Recognition of a tail fiber assembly protein by an antibody Fv

The Fv covers a largely helical surface on a tail fiber assembly protein from Enterobacteriaceae. Nonpolar side chains lie among polar and charged ones there, and a short loop joins the helices.

Target sequence: VLITQPGDYPADTTTKQPATPWDTWNGEAWVTDTERQRAAELEVARQQRQQRVKQAMASVDLINLKLRAGRSLKPEETAKLNAVLDYIDELNALDISTAPEISWPEAPLALAG

Starting Fv: VH: EVQLQQSGAELVRPGALVKLSCKASGFGVFSAIIHWVKQRPEQGLELIGWILLLFDLTIYDPKFQDKASITADTSSNTAYLQLSSLTSEDTAVYYCARERLAHLKYWGQGTTLTVSS VL: DIKMTQSPSSMSASLGESVTITCKASRDIDDMLSWYQQKPWKSPKTLIYYADNLLDGVPSRFSGSGSGQDYSLTISSLESDDTATYYCLQGAGLISTFGSGTKLELK

Predicted starting complex, target first:
Amino acid sequence: VLITQPGDYPADTTTKQPATPWDTWNGEAWVTDTERQRAAELEVARQQRQQRVKQAMASVDLINLKLRAGRSLKPEETAKLNAVLDYIDELNALDISTAPEISWPEAPLALAG
Amino acid sequence: EVQLQQSGAELVRPGALVKLSCKASGFGVFSAIIHWVKQRPEQGLELIGWILLLFDLTIYDPKFQDKASITADTSSNTAYLQLSSLTSEDTAVYYCARERLAHLKYWGQGTTLTVSS
Amino acid sequence: DIKMTQSPSSMSASLGESVTITCKASRDIDDMLSWYQQKPWKSPKTLIYYADNLLDGVPSRFSGSGSGQDYSLTISSLESDDTATYYCLQGAGLISTFGSGTKLELK
Repeated sequence: VLITQPGDYPADTTTKQPATPWDTWNGEAWVTDTERQRAAELEVARQQRQQRVKQAMASVDLINLKLRAGRSLKPEETAKLNAVLDYIDELNALDISTAPEISWPEAPLALAG
Repeated sequence: EVQLQQSGAELVRPGALVKLSCKASGFGVFSAIIHWVKQRPEQGLELIGWILLLFDLTIYDPKFQDKASITADTSSNTAYLQLSSLTSEDTAVYYCARERLAHLKYWGQGTTLTVSS
Repeated sequence: DIKMTQSPSSMSASLGESVTITCKASRDIDDMLSWYQQKPWKSPKTLIYYADNLLDGVPSRFSGSGSGQDYSLTISSLESDDTATYYCLQGAGLISTFGSGTKLELK
């Protein structure tokens, strides 16, 4: 609980502090609202996945443009496209319910080129 | 395990429309390249076209441009081939296949379409 | 549009022999060539991709070679299980095209 005014403080707040942003005062101690904490951690994980997907998609923007223009791909472009597609599939299949402890797939070297 | 499970055989009249399905398991269709392939009786293989939902991109061989419509649905993880204005020339086995590294690595079992007058 | 010329259209060979099937592309396809085996009433099965890479589980008696426009599939020490139709596929164009197929029969 955010303490916003004098007089709104729980009786024992002078001796203890919340450990997390999701702690609420129960009259004796700060307790974590684990449901809200879990929801926030899941949302952060979803945003992290979305950012990784967005970065991966951007790395193949030129390949997408070539295909839309009716042009063929070279072998290295096909390999890059496949690596990025596999990475995105891995990201989308990842079980993020383990947030905040997530083993993110390693980005392919193709993202660097 | 990657699998492509296709819908059952179809017997249809000329001029009709048919929609064939290809359900994927072991991977998501959103970021996969799925091809459709036609094989007429006693004939070779022809690519119809392919889809990549990630790019919102569907590509057709020109001779199928006015015959075929390829779609896919992420919620059912299924790709579709719709064929219109059917004639006896459309009698064939139709395969879906997933492309990997410029080759068709995984194949569905095929759907037989018979167009009878 | 990349045209694939596959030859021969059919062949007969004896057990234990070696045979070669060829595909010629209408332009340089930069090794983006794959080979498929199809038995009657079955889906095609990929044997080779990128001209000479065998898929896992494909017997080593199958080999691919070639570059540029000219590619070959060689089957050494033919076995009865090799009776099938073989196709090449170019993966270099926006839309891929198959060769016309080679039907292999054992004497």

Antibody residues carry the label HC (heavy chain) or LC (light chain), and unlabelled residues belong to the target. Numbering is sequential along each chain. All structures and changes in binding described here are computed predictions, with no measurement behind them. Each mutant is built on and compared with the reference, the best design up to that point.

1. LC L94I alters a CDR-L3 leucine that rests against G70 in the target's loop. The mutation is predicted to be deleterious, and the starting Fv remains the reference. Isoleucine keeps the G70 contact and adds one with L67, so the contacts alone do not explain the decline.

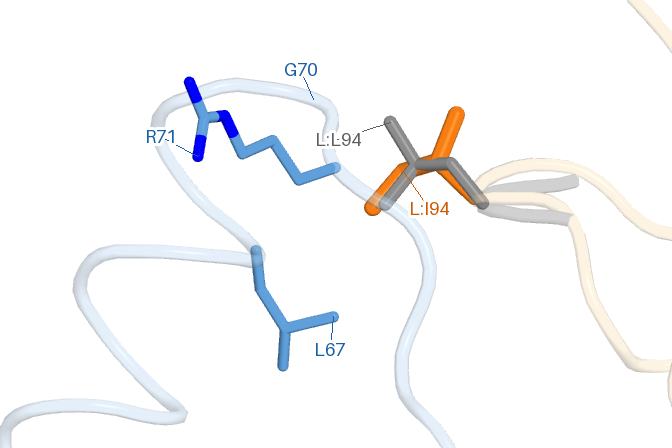
LC L94I beside L67, G70 and R71, with the old side chain gray, the new one orange and target residues blue. These views use one predicted model apiece and draw its polar contacts as dashes; the text goes by what most predictions agree on, which may be fewer bonds.

2. HC F55Q replaces a CDR-H2 phenylalanine that lies against V60, N64, L67 and L81 and makes a backbone hydrogen bond with R68. By the model, this mutant is far less likely to bind. It has no reliable placement on the target; presumably a polar amide is a poor substitute for the ring on this mostly nonpolar patch.

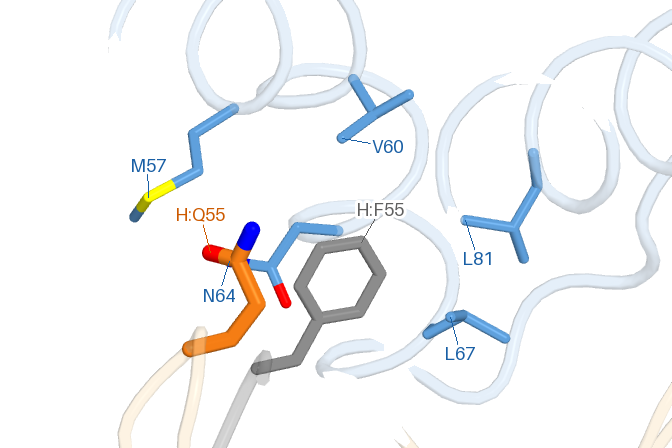
HC F55Q with target V60, N64, L67 and L81.

3. HC I33L moves the branch point of a CDR-H1 side chain that touches L85. The predicted effect is strongly deleterious. The model gives no dependable complex, but the two residues are isomers, which suggests that shape matters here beyond hydrophobicity.

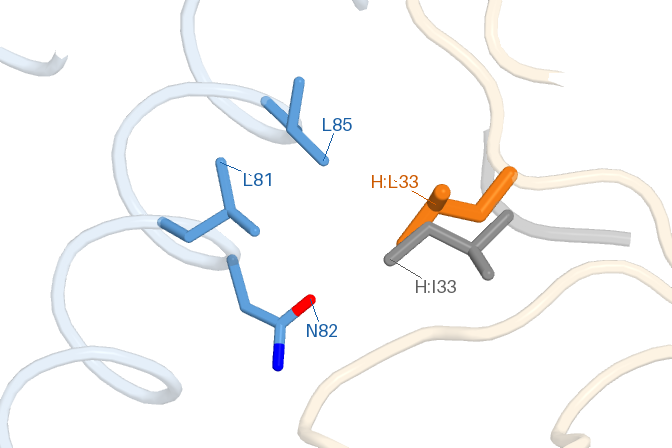
HC I33L near target L81, N82 and L85.

4. HC S31R puts arginine in place of a CDR-H1 serine in contact with I88. Binding becomes much less likely in the model. The new contacts are uncertain, though a long, charged side chain may be hard to accommodate against this nonpolar part of the helix.

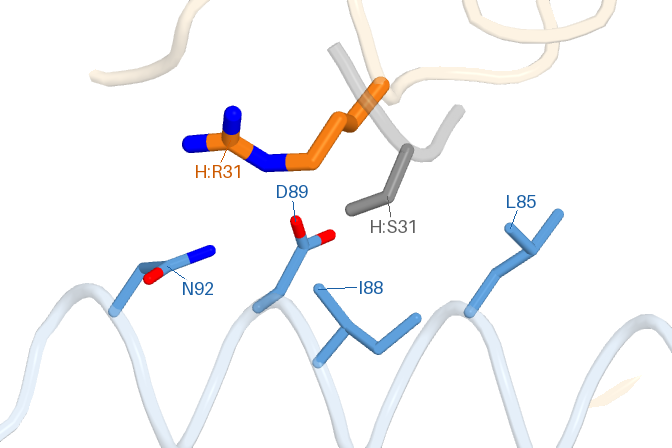
HC S31R with target L85, I88, D89 and N92.

5. HC F55Y adds a hydroxyl to the ring that meets V60, N64, L67 and L81. The addition is predicted to be highly deleterious, and the binding geometry is left unresolved. One plausible cost is burying the hydroxyl without a hydrogen-bond partner.

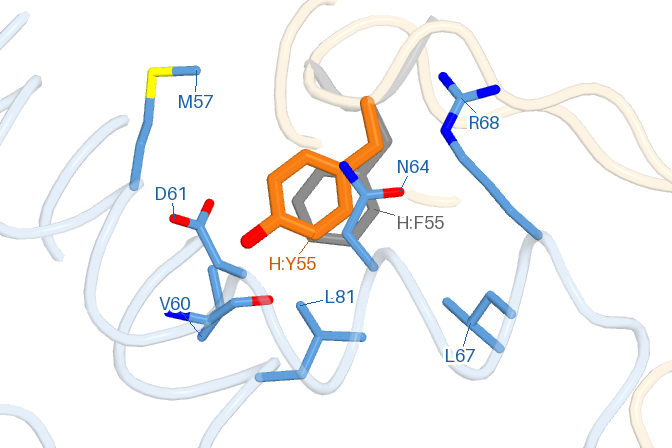
HC F55Y laid onto the reference pose, near target V60, N64, L67 and L81.

6. HC L54W exchanges the CDR-H2 leucine that contacts M57 and I88 for tryptophan. The model rates the mutant far less likely to bind and cannot place it with confidence. The indole is largely nonpolar, so its bulk or flat shape is the likelier difficulty.

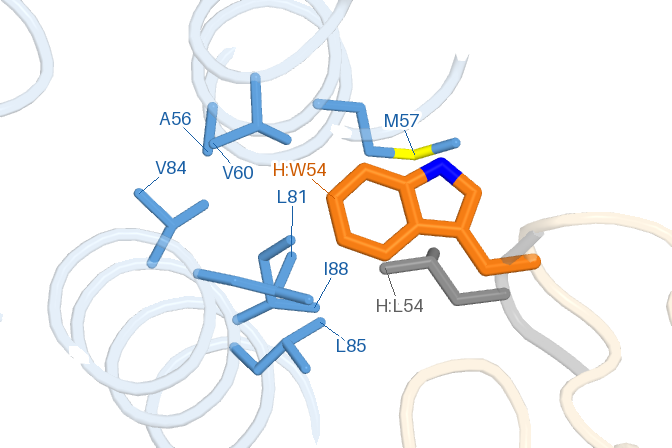
HC L54W among target M57, V60, L85 and I88.

7. HC L54Y offers M57 and I88 a phenol ring in place of the same leucine. A strongly deleterious effect is predicted. No trustworthy structure emerges, and a rigid ring may be unable to follow the contour that a branched leucine fits.

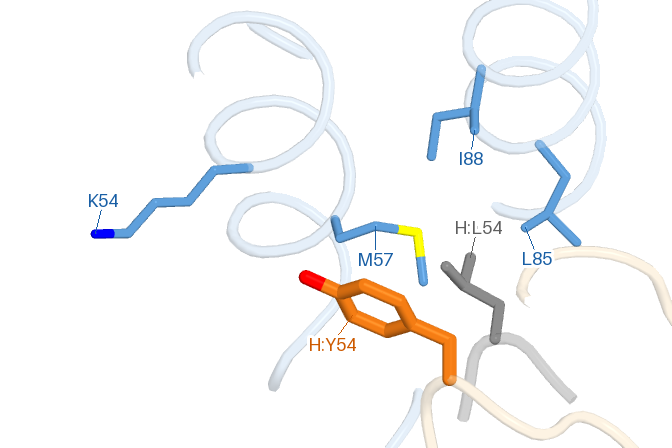
HC L54Y with target K54, M57, L85 and I88.

8. HC L54V shortens the side chain facing M57 and I88 while keeping it aliphatic. This mutant is much less likely to bind, by the model, and its orientation is uncertain. Valine may fall short of the two partners. Together with the aromatic substitutions, this points to a narrow tolerance for size and shape.

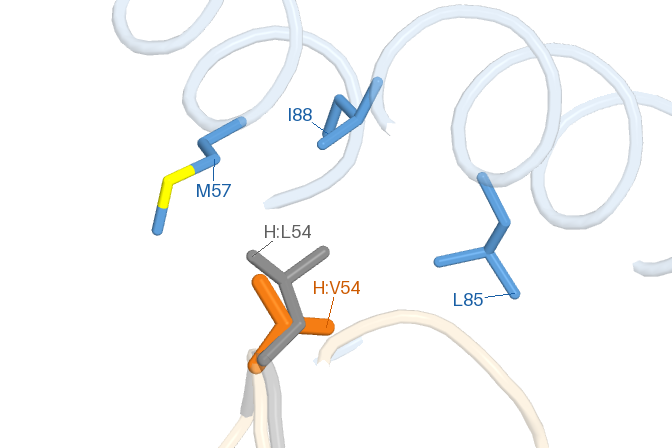
HC L54V overlaid on the reference pose, with target M57, L85 and I88.

9. HC S31A removes the hydroxyl from the serine that touches I88. The mutation is predicted to be beneficial, and this mutant becomes the reference. Alanine contacts both L85 and I88, although LC M32 loses touch with T78. A methyl group probably suits this nonpolar spot because it spares the cost of desolvating a hydroxyl and needs far less room than arginine.

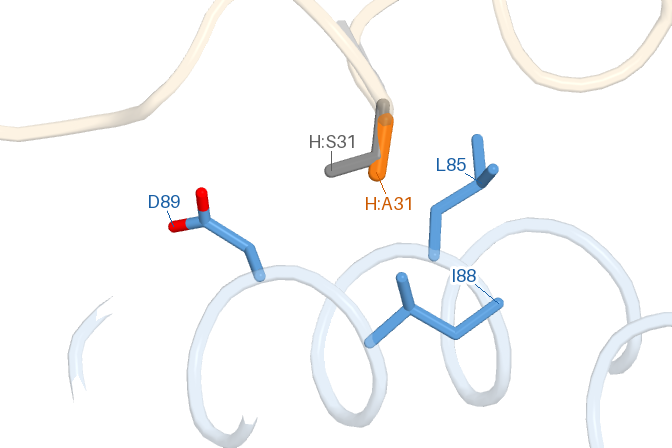
HC S31A beside target L85, I88 and D89.

10. HC L54N swaps the leucine against M57 and I88 for a polar residue of similar size. Modelled binding is far less likely, with no well-defined complex. The result suggests that the position needs nonpolar character as well as suitable dimensions.

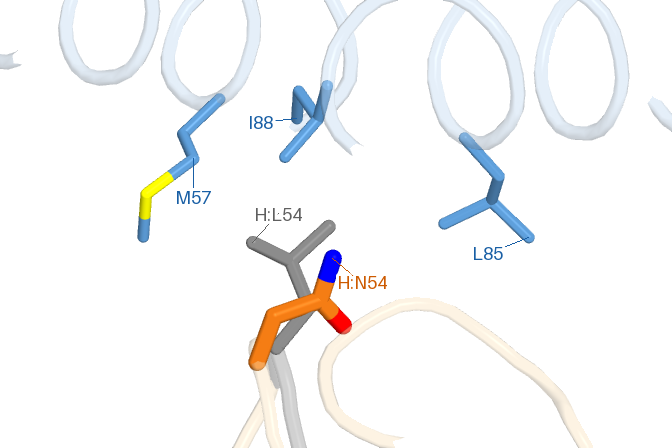
HC L54N superimposed on the reference pose, near target M57, L85 and I88.

11. HC R100I replaces a CDR-H3 arginine that forms a salt bridge with D86 and both touches and hydrogen-bonds to N82. The change is predicted to be deleterious and is not kept. The Fv adopts a different pose, in which the isoleucine meets T24. The lost polar interactions may therefore help to fix the antibody's position on the helix.

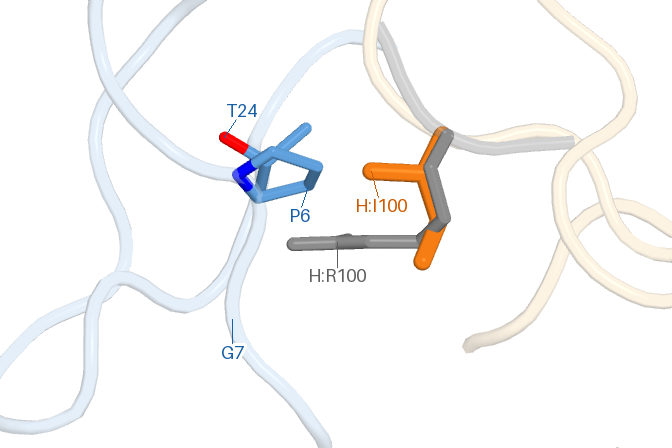
HC R100I with the reference laid onto the new pose, near target P6, G7 and T24.

12. HC L54Y, now in the presence of HC A31, again replaces the leucine contacting M57 and I88. The prediction is strongly deleterious, and no reliable contacts can be assigned. Alanine at HC 31 apparently does not make up for a ring at this site.

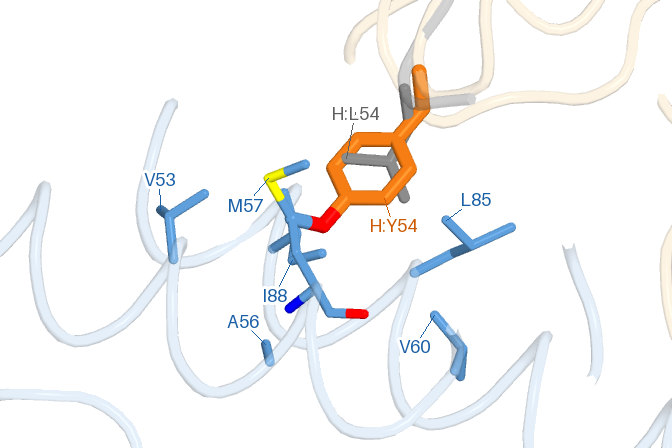
HC L54Y among target M57, V60, L85 and I88.

13. LC D30V substitutes valine for a CDR-L1 aspartate that lies against P75. The model finds this mutant far less likely to bind and settles on no convincing arrangement. Valine would seem a reasonable neighbour for proline, so the original contact does not account for the loss.

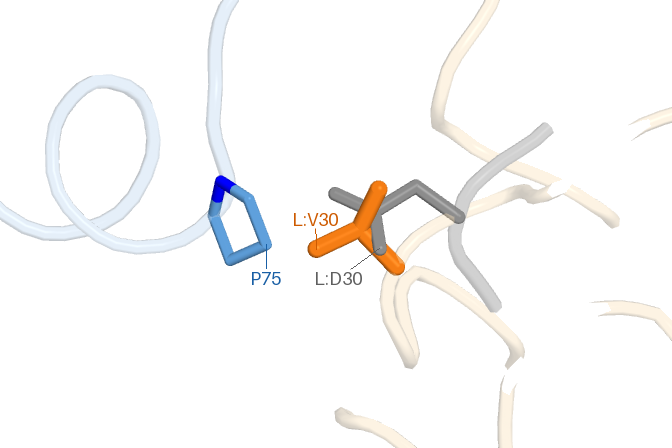
LC D30V next to target P75.

14. HC L101Y changes a CDR-H3 leucine that touches N82 and makes a backbone hydrogen bond with it. By the model, the mutant is more likely to bind, and it becomes the reference, retaining HC S31A. Tyrosine preserves both interactions and also reaches A79. Elsewhere, HC W50 gains contact with L67 and LC M32 regains T78, while HC R100 gives up its hydrogen bond and packing with N82 but keeps its salt bridge. The broader ring probably covers the helix better, though the adjustments elsewhere may contribute.

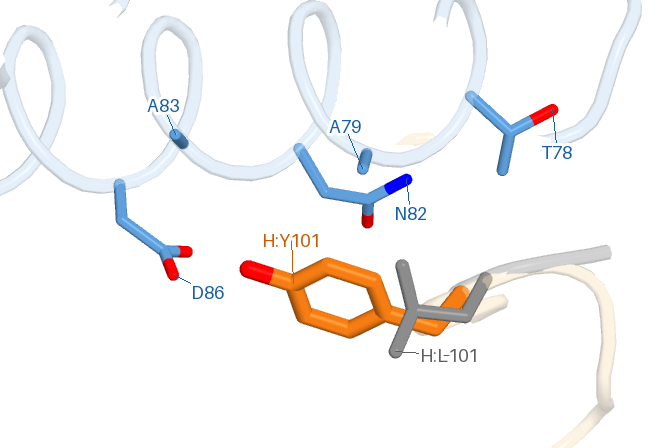
HC L101Y with target T78, A79, N82, A83 and D86.

15. HC F55T puts threonine in place of the phenylalanine, which now contacts I63 as well as V60, N64, L67 and L81 and keeps its backbone bond with R68. The mutation is predicted to be severely deleterious. Its geometry is in doubt, but a small, polar side chain seems unlikely to span the patch that the ring covers.

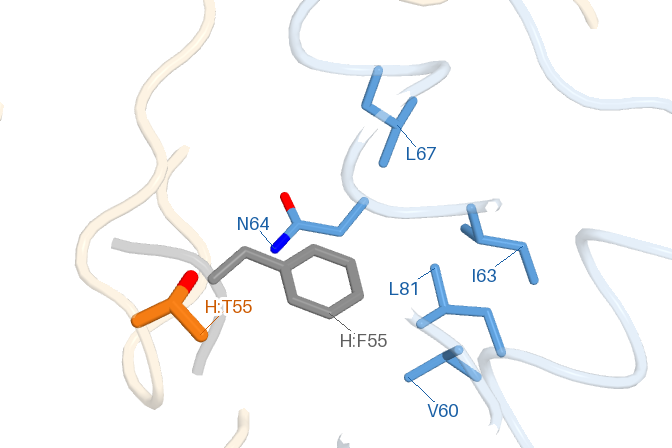
HC F55T laid onto the reference pose, with target V60, I63, N64, L67 and L81.

16. LC M32A truncates a CDR-L1 methionine that touches P75 and T78. The predicted effect is about neutral, and the reference stands. Alanine makes no persistent contact with the target, and HC W50 loses L67. These interactions appear to contribute little.

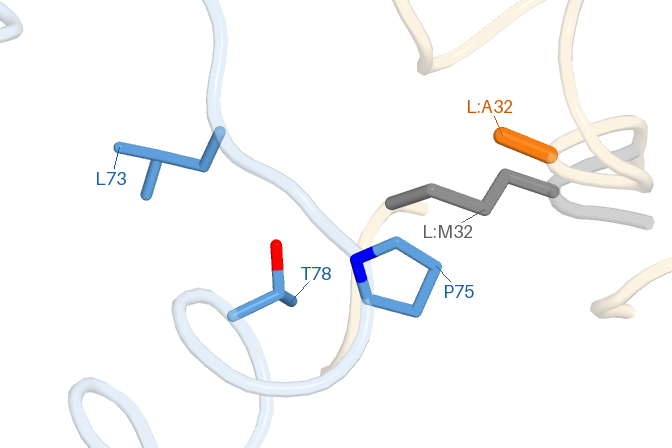
LC M32A near target L73, P75 and T78.

17. LC R27L replaces a CDR-L1 arginine that hydrogen-bonds to S72 in the starting Fv but only grazes it in the reference. The mutant is about as likely to bind as the reference, by the model, and is not carried forward. Leucine finds no steady partner, consistent with a position on the fringe of the interface.

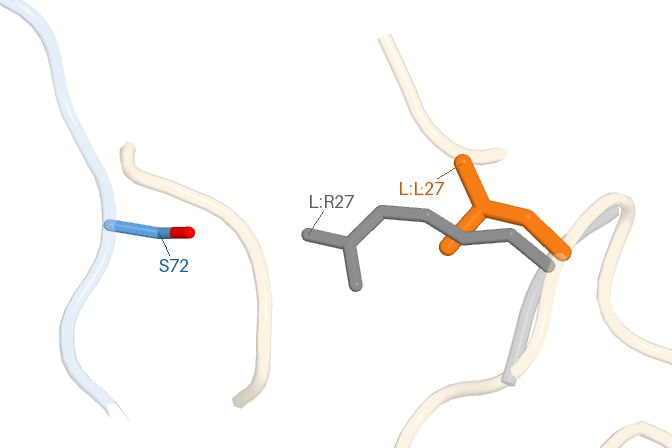
LC R27L beside target S72.

The best design is mutant 14, which carries HC S31A/L101Y. By the model, it is far more likely to bind than the starting Fv, and its interface is predicted with confidence.

Final Fv: VH: EVQLQQSGAELVRPGALVKLSCKASGFGVFAAIIHWVKQRPEQGLELIGWILLLFDLTIYDPKFQDKASITADTSSNTAYLQLSSLTSEDTAVYYCARERYAHLKYWGQGTTLTVSS VL: DIKMTQSPSSMSASLGESVTITCKASRDIDDMLSWYQQKPWKSPKTLIYYADNLLDGVPSRFSGSGSGQDYSLTISSLESDDTATYYCLQGAGLISTFGSGTKLELK

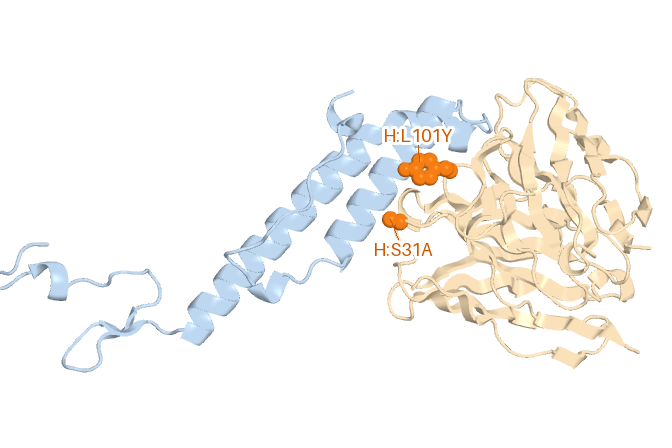
The final complex, with the target pale blue, the Fv pale orange and the HC S31A/L101Y side chains as orange spheres.

On this target, the predictions favor closely fitted nonpolar side chains from the heavy chain. HC 55 is best served by phenylalanine over V60, I63, N64, L67 and L81, HC 54 by leucine against M57 and I88, and HC 33 by isoleucine against L85. A small alanine at HC 31 suits L85 and I88, whereas HC 101 benefits from the larger tyrosine over A79 and N82. Two charged residues are also favored: arginine at HC 100, paired with D86, and aspartate at LC 30, for reasons that remain unclear. LC 94 prefers leucine to isoleucine, while LC 27 and LC 32 each tolerate the one substitution tried.

The predictions argue against polar groups at HC 54 or HC 55, rings or a shortened side chain at HC 54, and a long, charged residue at HC 31. They also call for caution with conservative changes in the nonpolar core, where adding a hydroxyl or moving a methyl group can make modelled binding far less likely.